The target is the protein component of ribonuclease P from Planctomycetota, part of the enzyme that trims the 5′ ends of precursor tRNAs. Its site spans helices, strands and loops, where lysines and arginines surround a patch of aromatic and aliphatic side chains.

Target sequence: MSDFSFDRSRRLLKKIEFDRVFARRRSAGDGMLILYACENNLPHSRIGLVVSRKAGNAVIRNRWKRCLREAFRLAQQQLPLGLDLVALPRAGATPTMPRVQQSLRSLSDRLARQLS

The starting design is a helical minibinder of 73 residues that meets the site mainly through helices 1 and 3.

Starting sequence: MSEAERERLRQARDAKDAADDVLESRLENAKDDSEEGRRRRASVRRFIKRKIRQAKTYREAQDVTVLIYRIPV

Co-folded model of the target and the binder:
């Protein structure tokens, strides 16, 4: 099993997982995203997505999801370890890989410092 | 208005936007398509929208987001 199995193990999908992250009440935002974080006990980070109809039509929402997943995958070795993240696109932002990748990295670093 | 006050207002506004996004995502993803399920979600939407409007601070808005994940939909 290759990268596909890793991709699933790196996602938050369960309601209780999202609840745990939001209950930590730690967030940071920029012009692209609002990002929430909570400590986990794993040697890696995980990401959950909240992409509502306010982010755009189905095409735009799917582009947000793809960009966020790919940005997370490419940045895994550079992201702080041991965080569960939940990402929400900002209304009006355009999902491009460079901007999403920069935002995810920057906000993750800020949250890791808040939590350490 | 000071810069610190502007930042507090911005943070609160962003957190309220996040709460609204979380609400709509939870309602969109609910699996109960019965008439009772739809009425429950309509009731939840009205209740949470009121809580979002009433939230004035970053902390209050975050509390609404936590509540959204704990209310049955």

All structures and binding effects described here are computed, and none has been measured in the laboratory. Each trial mutates the best design so far, called the incumbent, and is compared with it.

Trial 1 combines E28D in helix 1 with T65Y in helix 3. Binder E28 lies against target R53, forming a salt bridge and hydrogen bonding to its backbone, while binder T65 rests on target F22. With both mutations, predicted binding comes out much weaker than for the incumbent. The variant cannot be placed reliably on the target. A shorter acid or an oversized ring could be responsible, but the trial does not separate them.

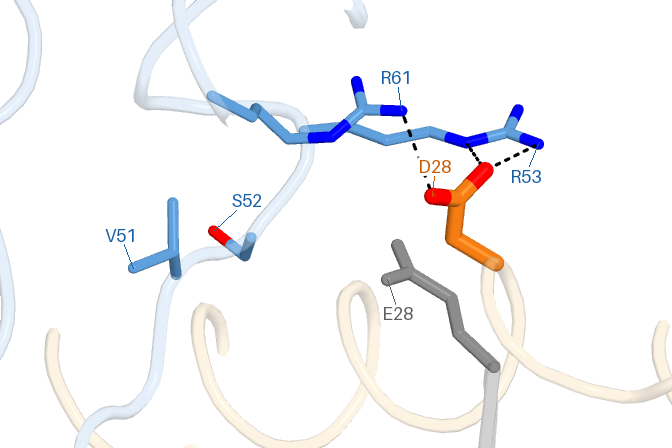
E28D beside target S52, R53 and R61, with the old side chain in gray, the new one in orange and target residues in blue. These views use one predicted model apiece and draw its polar contacts as dashes; the text counts only contacts that most of the models share.

Trial 2 makes E28K alone, reversing the charge that pairs with target R53. For binding to the target, this is predicted to be highly detrimental. No dependable model of the complex emerges, though a lysine facing an arginine would plausibly turn attraction into repulsion.

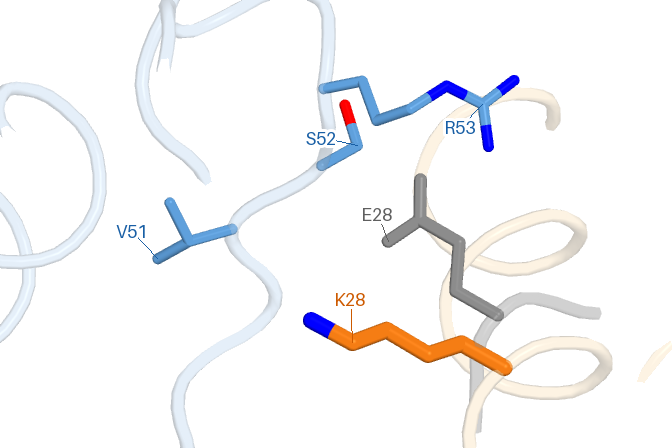
E28K with target V51, S52 and R53.

Trial 3 introduces Y69M in helix 3, where the tyrosine lies against target K15, F18, D19 and F22. The variant is expected to bind far more tightly, and it becomes the incumbent. Methionine keeps those neighbors, and its backbone gains a hydrogen bond to target K15. A flexible, nonpolar chain may fit beside the phenylalanines better than a rigid ring, letting the helix settle.

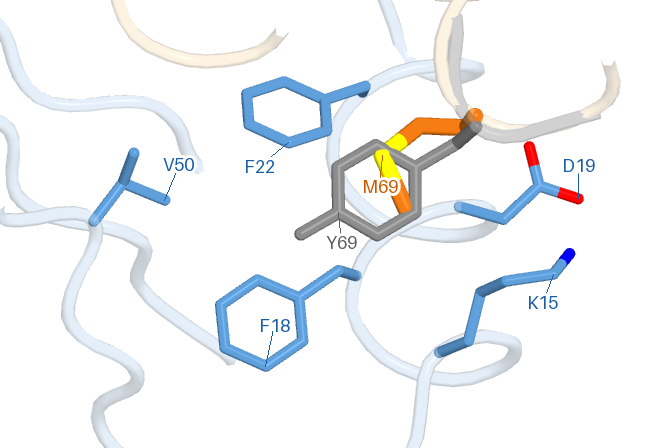
Y69M among target K15, F18, D19 and F22.

Trial 4 pairs M69Q with R70K, changing that methionine and the arginine that forms a salt bridge with target D19. Should both be made, recognition of the target is predicted to deteriorate sharply. Binder Q69 hydrogen bonds to target D19 but no longer packs against K15 or F18, and binder K70 finds no lasting partner. Lost nonpolar packing and the lost salt bridge may both contribute.

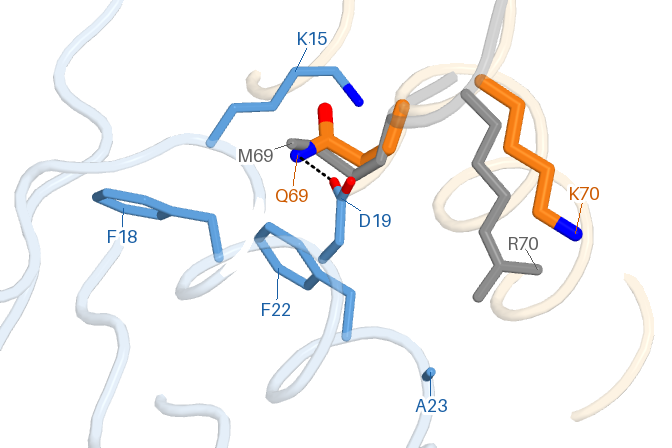
M69Q and R70K with target K15, F18, D19 and F22.

Trial 5 combines D17F and E28D in helix 1. In the incumbent, D17 forms a salt bridge with target R90, while E28 lies against target S52 and R53 and bonds to the latter's backbone. Computationally, this binder compares very unfavorably with the incumbent. The phenylalanine touches target I34, K54, R90 and A91 but cannot pair charges. The new aspartate forms a salt bridge with target R53 yet misses its backbone. Either lost polar contact could explain the drop.

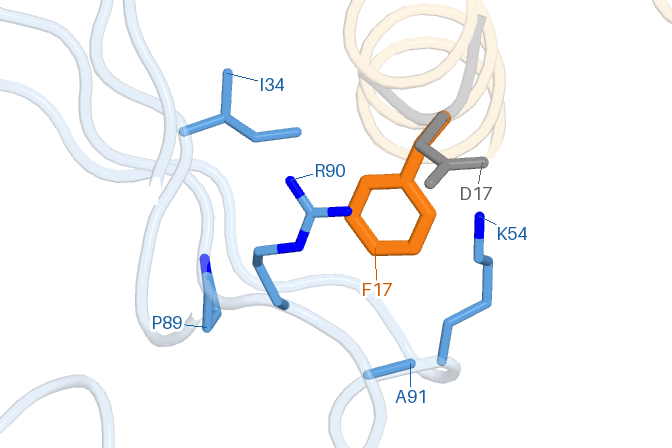
D17F with target I34, K54, R90 and A91.

Trial 6 makes D63N, neutralizing a helix 3 acid that pairs with target R25. Predicted binding holds steady, and the incumbent stays. Asparagine hydrogen bonds to the same arginine, which suggests that a polar contact is enough here, even without a charge.

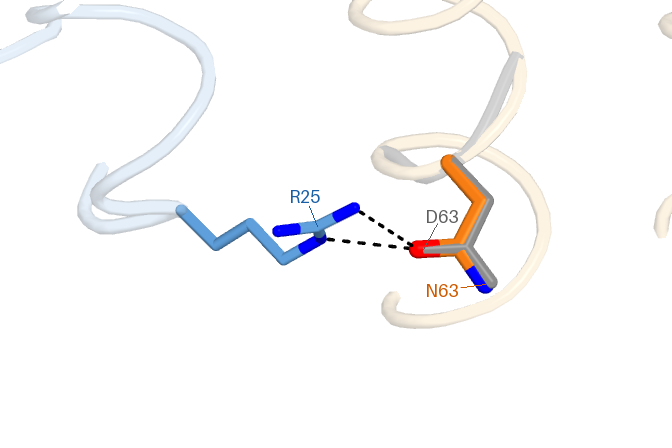
D63N beside target R25.

Trial 7 makes D17Q, replacing an acidic partner of target R90 with a longer amide. With this mutation, modelled binding comes out weaker than for the incumbent. Glutamine reaches target I34 but gives up the salt bridge, and the added packing apparently does not repay the lost charge.

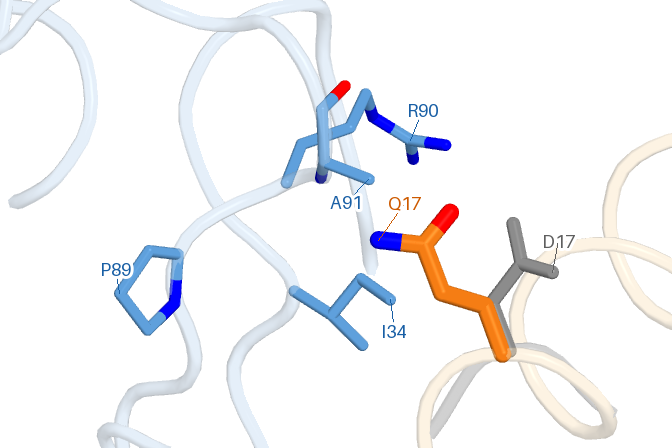
D17Q with target I34, P89, R90 and A91.

Trial 8 introduces Q62M in helix 3. The glutamine lies along target R25 and hydrogen bonds to its backbone. The computed effect on binding is detrimental. Methionine touches target F22, R25 and Y36 but cannot make that bond. Elsewhere, binder Y58 gains contact with target R25, and binder A18 leaves target I34. The backbone bond seems worth more than the extra nonpolar contact.

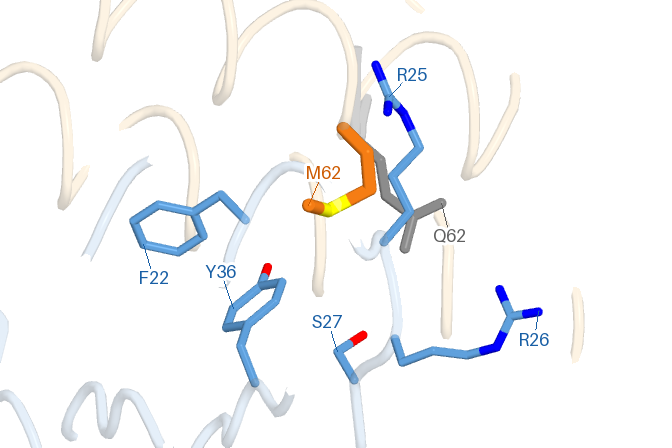
Q62M with target F22, R25, S27 and Y36.

Trial 9 makes Q62W, putting a large ring in place of the same amide at target R25. The variant is predicted to bind far less tightly than the incumbent. Its placement on the target is uncertain, so its contacts are unknown. Tryptophan may simply be too bulky for the space.

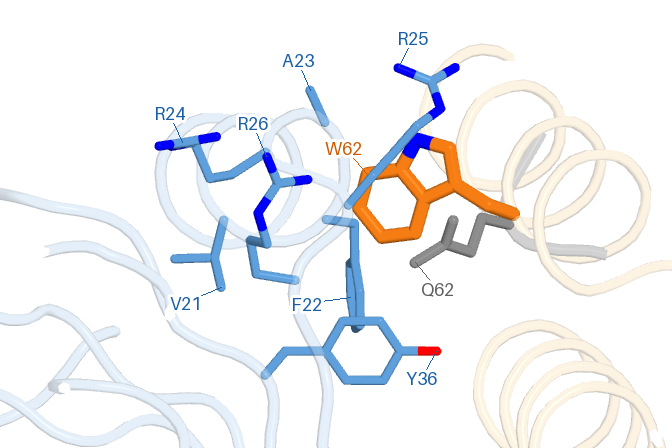
Q62W, laid onto the earlier design's pose, near target F22, R25, R26 and Y36.

Trial 10 makes Q62E, keeping the shape of the glutamine that bonds to target R25 while making it an acid. With this exchange, recognition is expected to deteriorate greatly. Glutamate still lies against the arginine, but the backbone bond is gone and no salt bridge replaces it. The position probably needs a well-placed hydrogen bond donor, which a carboxylate lacks.

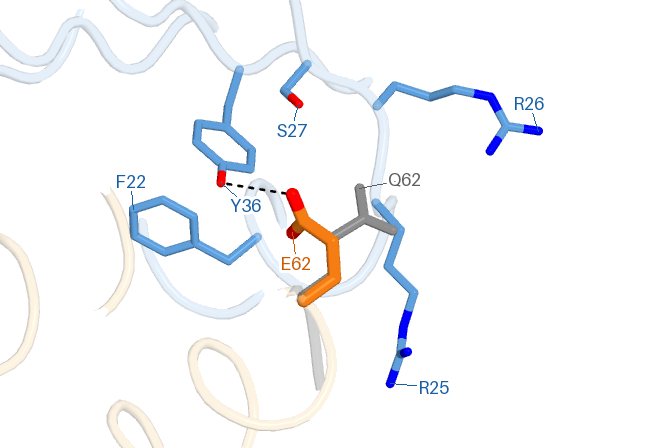
Q62E with target F22, R25, S27 and Y36.

Trial 11 introduces D14P in helix 1, where the aspartate touches target I34 and forms a salt bridge with R90. Computationally, the variant binds unfavorably compared with the incumbent. Proline merely rests against target R90, and binder D17 also loses its salt bridge there. Binder A18 parts from target Y36, and binder Y58 from the backbone of target S27. Such scattered losses suggest that proline disturbs the helix as well as removing a charge.

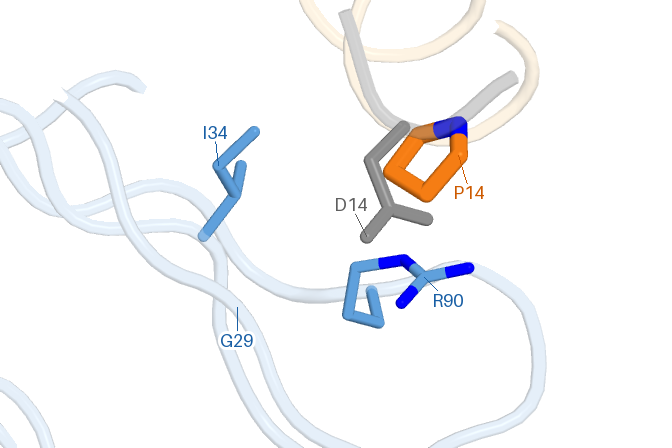
D14P with target G29, I34 and R90.

Trial 12 makes Y58W in helix 3, where the tyrosine hydrogen bonds to both the side chain and the backbone of target S27. Modelled binding declines relative to the incumbent. Tryptophan only grazes target R25 and S27. Binder Q62 picks up a bond to that serine, but this apparently fails to make up for the loss of the tyrosine's bonds.

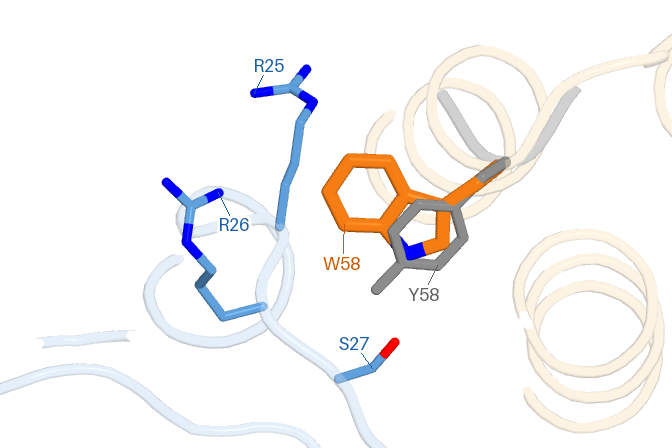
Y58W beside target R25, R26 and S27.

Trial 13 makes D63Y, exchanging the acid paired with target R25 for an aromatic ring. Predicted binding comes out much weaker than for the incumbent. Tyrosine hardly reaches the arginine, and binder R13 now sits near the like charge of target R90. Read alongside D63N, this suggests that the position can give up its charge but needs a compact polar partner for the arginine.

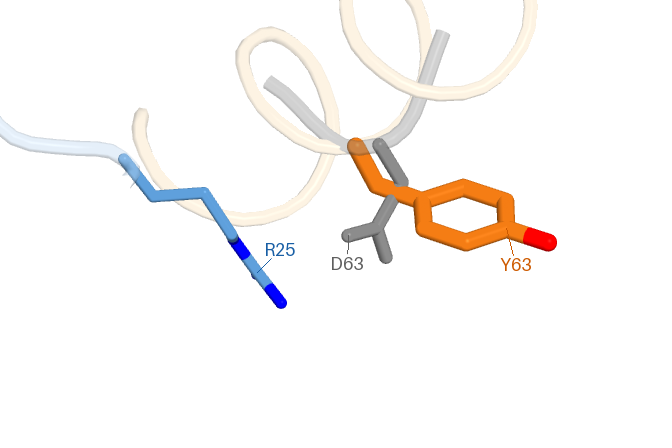
D63Y beside target R25.

Trial 14 makes D17E, lengthening by one carbon an acid that forms a salt bridge with target R90. The mutation is predicted to be beneficial for binding, and it joins Y69M in the incumbent. Glutamate keeps the salt bridge, lies against target I34 and R90, and hydrogen bonds to the backbone of target A91, although binder R13 comes close to R90. Since glutamine offers similar length and fares worse, reach and charge are probably needed together.

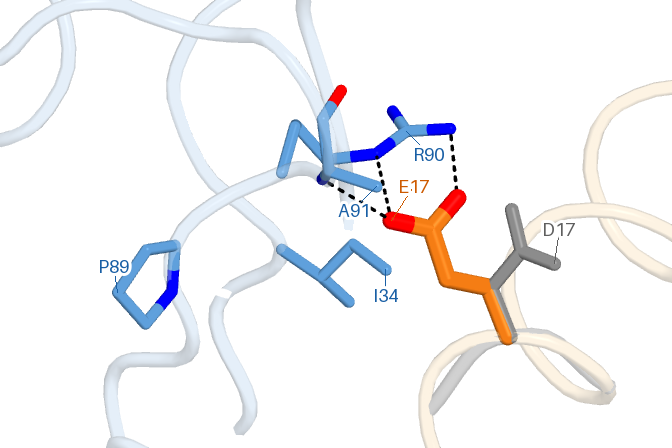
D17E with target I34, P89, R90 and A91.

Trial 15 combines A18G and Y58K. Binder A18 sits on target I34 and Y36, and binder Y58 hydrogen bonds to target S27. The variant is expected to bind more tightly than the incumbent, and both mutations are carried forward. Glycine only brushes target I34, Y36 and L88, while lysine retains the bond to the serine's backbone. Binder D21, Q62 and V66 gain contacts with target L88, S27 and F22, respectively. The helices may seat a little differently, but neither mutation can be credited alone.

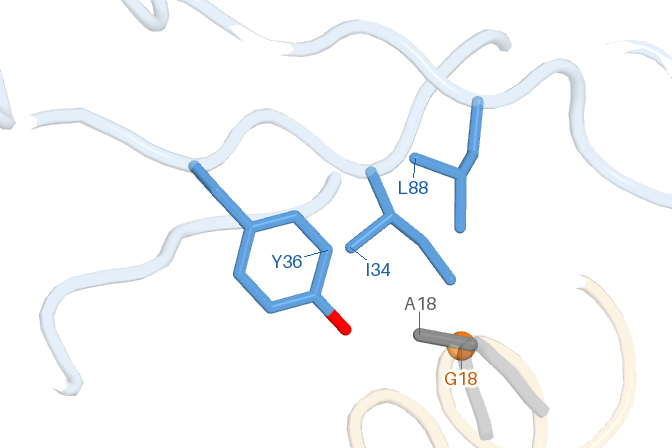
A18G with target I34, Y36 and L88.

Trial 16 makes R70G, removing the side chain that forms a salt bridge with target D19. Should it be made, recognition is predicted to continue essentially unaltered, so the incumbent stays. Glycine makes no consistent contact with the target. The salt bridge therefore seems dispensable in this design, which hints that M69Q is the costlier part of trial 4.

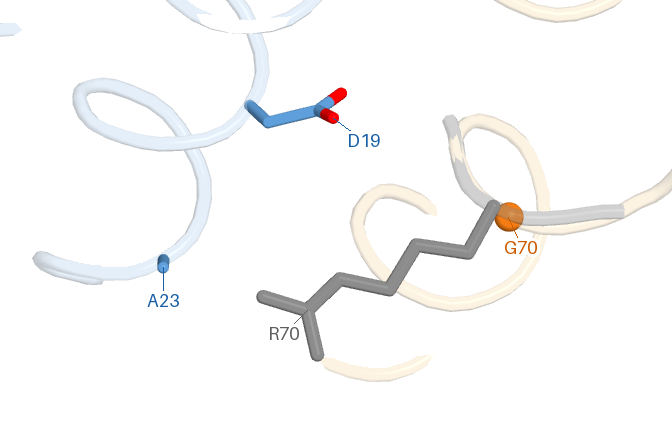
R70G near target D19 and A23.

Trial 17 introduces R10L in helix 1, where the arginine has no persistent contact with the target. Computationally, the variant binds comparably to the incumbent, which is retained. Leucine finds no partner either, so the position probably lies outside the working interface.

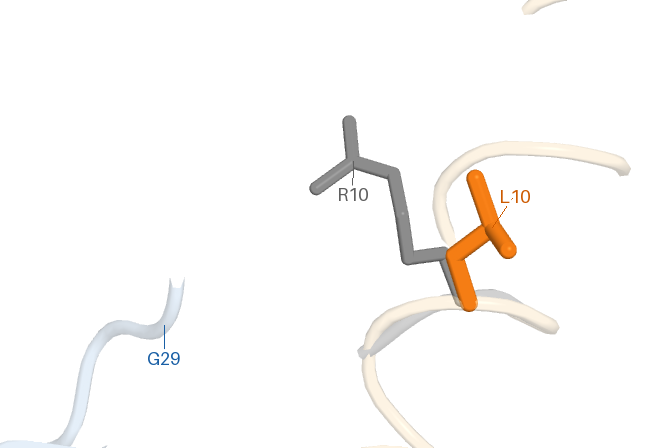
R10L with target G29.

The best design overall is the one from trial 15, carrying D17E, A18G, Y58K and Y69M. It is predicted to bind far better than the starting design, and its interface is modelled with confidence.

Final sequence: MSEAERERLRQARDAKEGADDVLESRLENAKDDSEEGRRRRASVRRFIKRKIRQAKTKREAQDVTVLIMRIPV

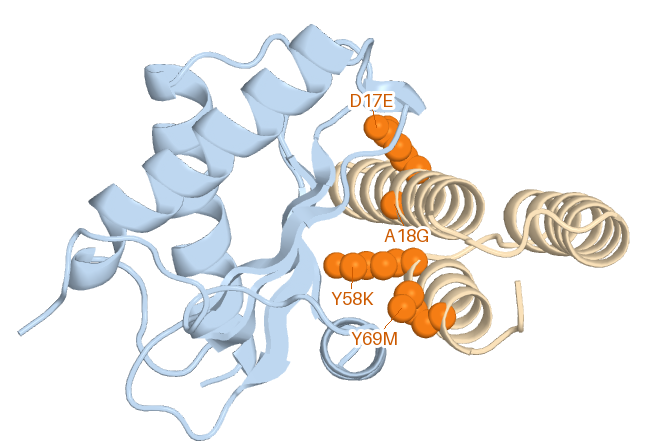
The whole final complex, with the target in pale blue, the binder in pale orange and the side chains that differ from the start as orange spheres.

The predictions favor a binder whose helix 1 presents acids to the target's basic residues. Binder D14 and E17 pair with target R90, binder D20 and D21 pair with target K54, and binder E28 meets target R53. Glutamate appears to suit positions 17 and 28 because it also reaches the target's backbone, although aspartate at 28 is only tried alongside other mutations.

On helix 3, the predictions favor a flexible nonpolar side chain such as methionine at 69, which joins binder V22, T65 and V66 around target F22. They prefer glutamine at 62 for the backbone of target R25, a small polar residue at 63 for its side chain, and a residue at 58 that can hydrogen bond to the backbone of target S27. Glycine at 18 and lysine at 58 are supported only as a pair, while positions 10 and 70 tolerate the mutations tried.

The changes to avoid, by the same predictions, are a positive charge at binder position 28, loss of the acid at 17, proline at 14, replacement of the amide at 62, tryptophan at 58 and tyrosine at 63. Added nonpolar contact is a poor trade here when it costs a backbone hydrogen bond or a salt bridge to target R90.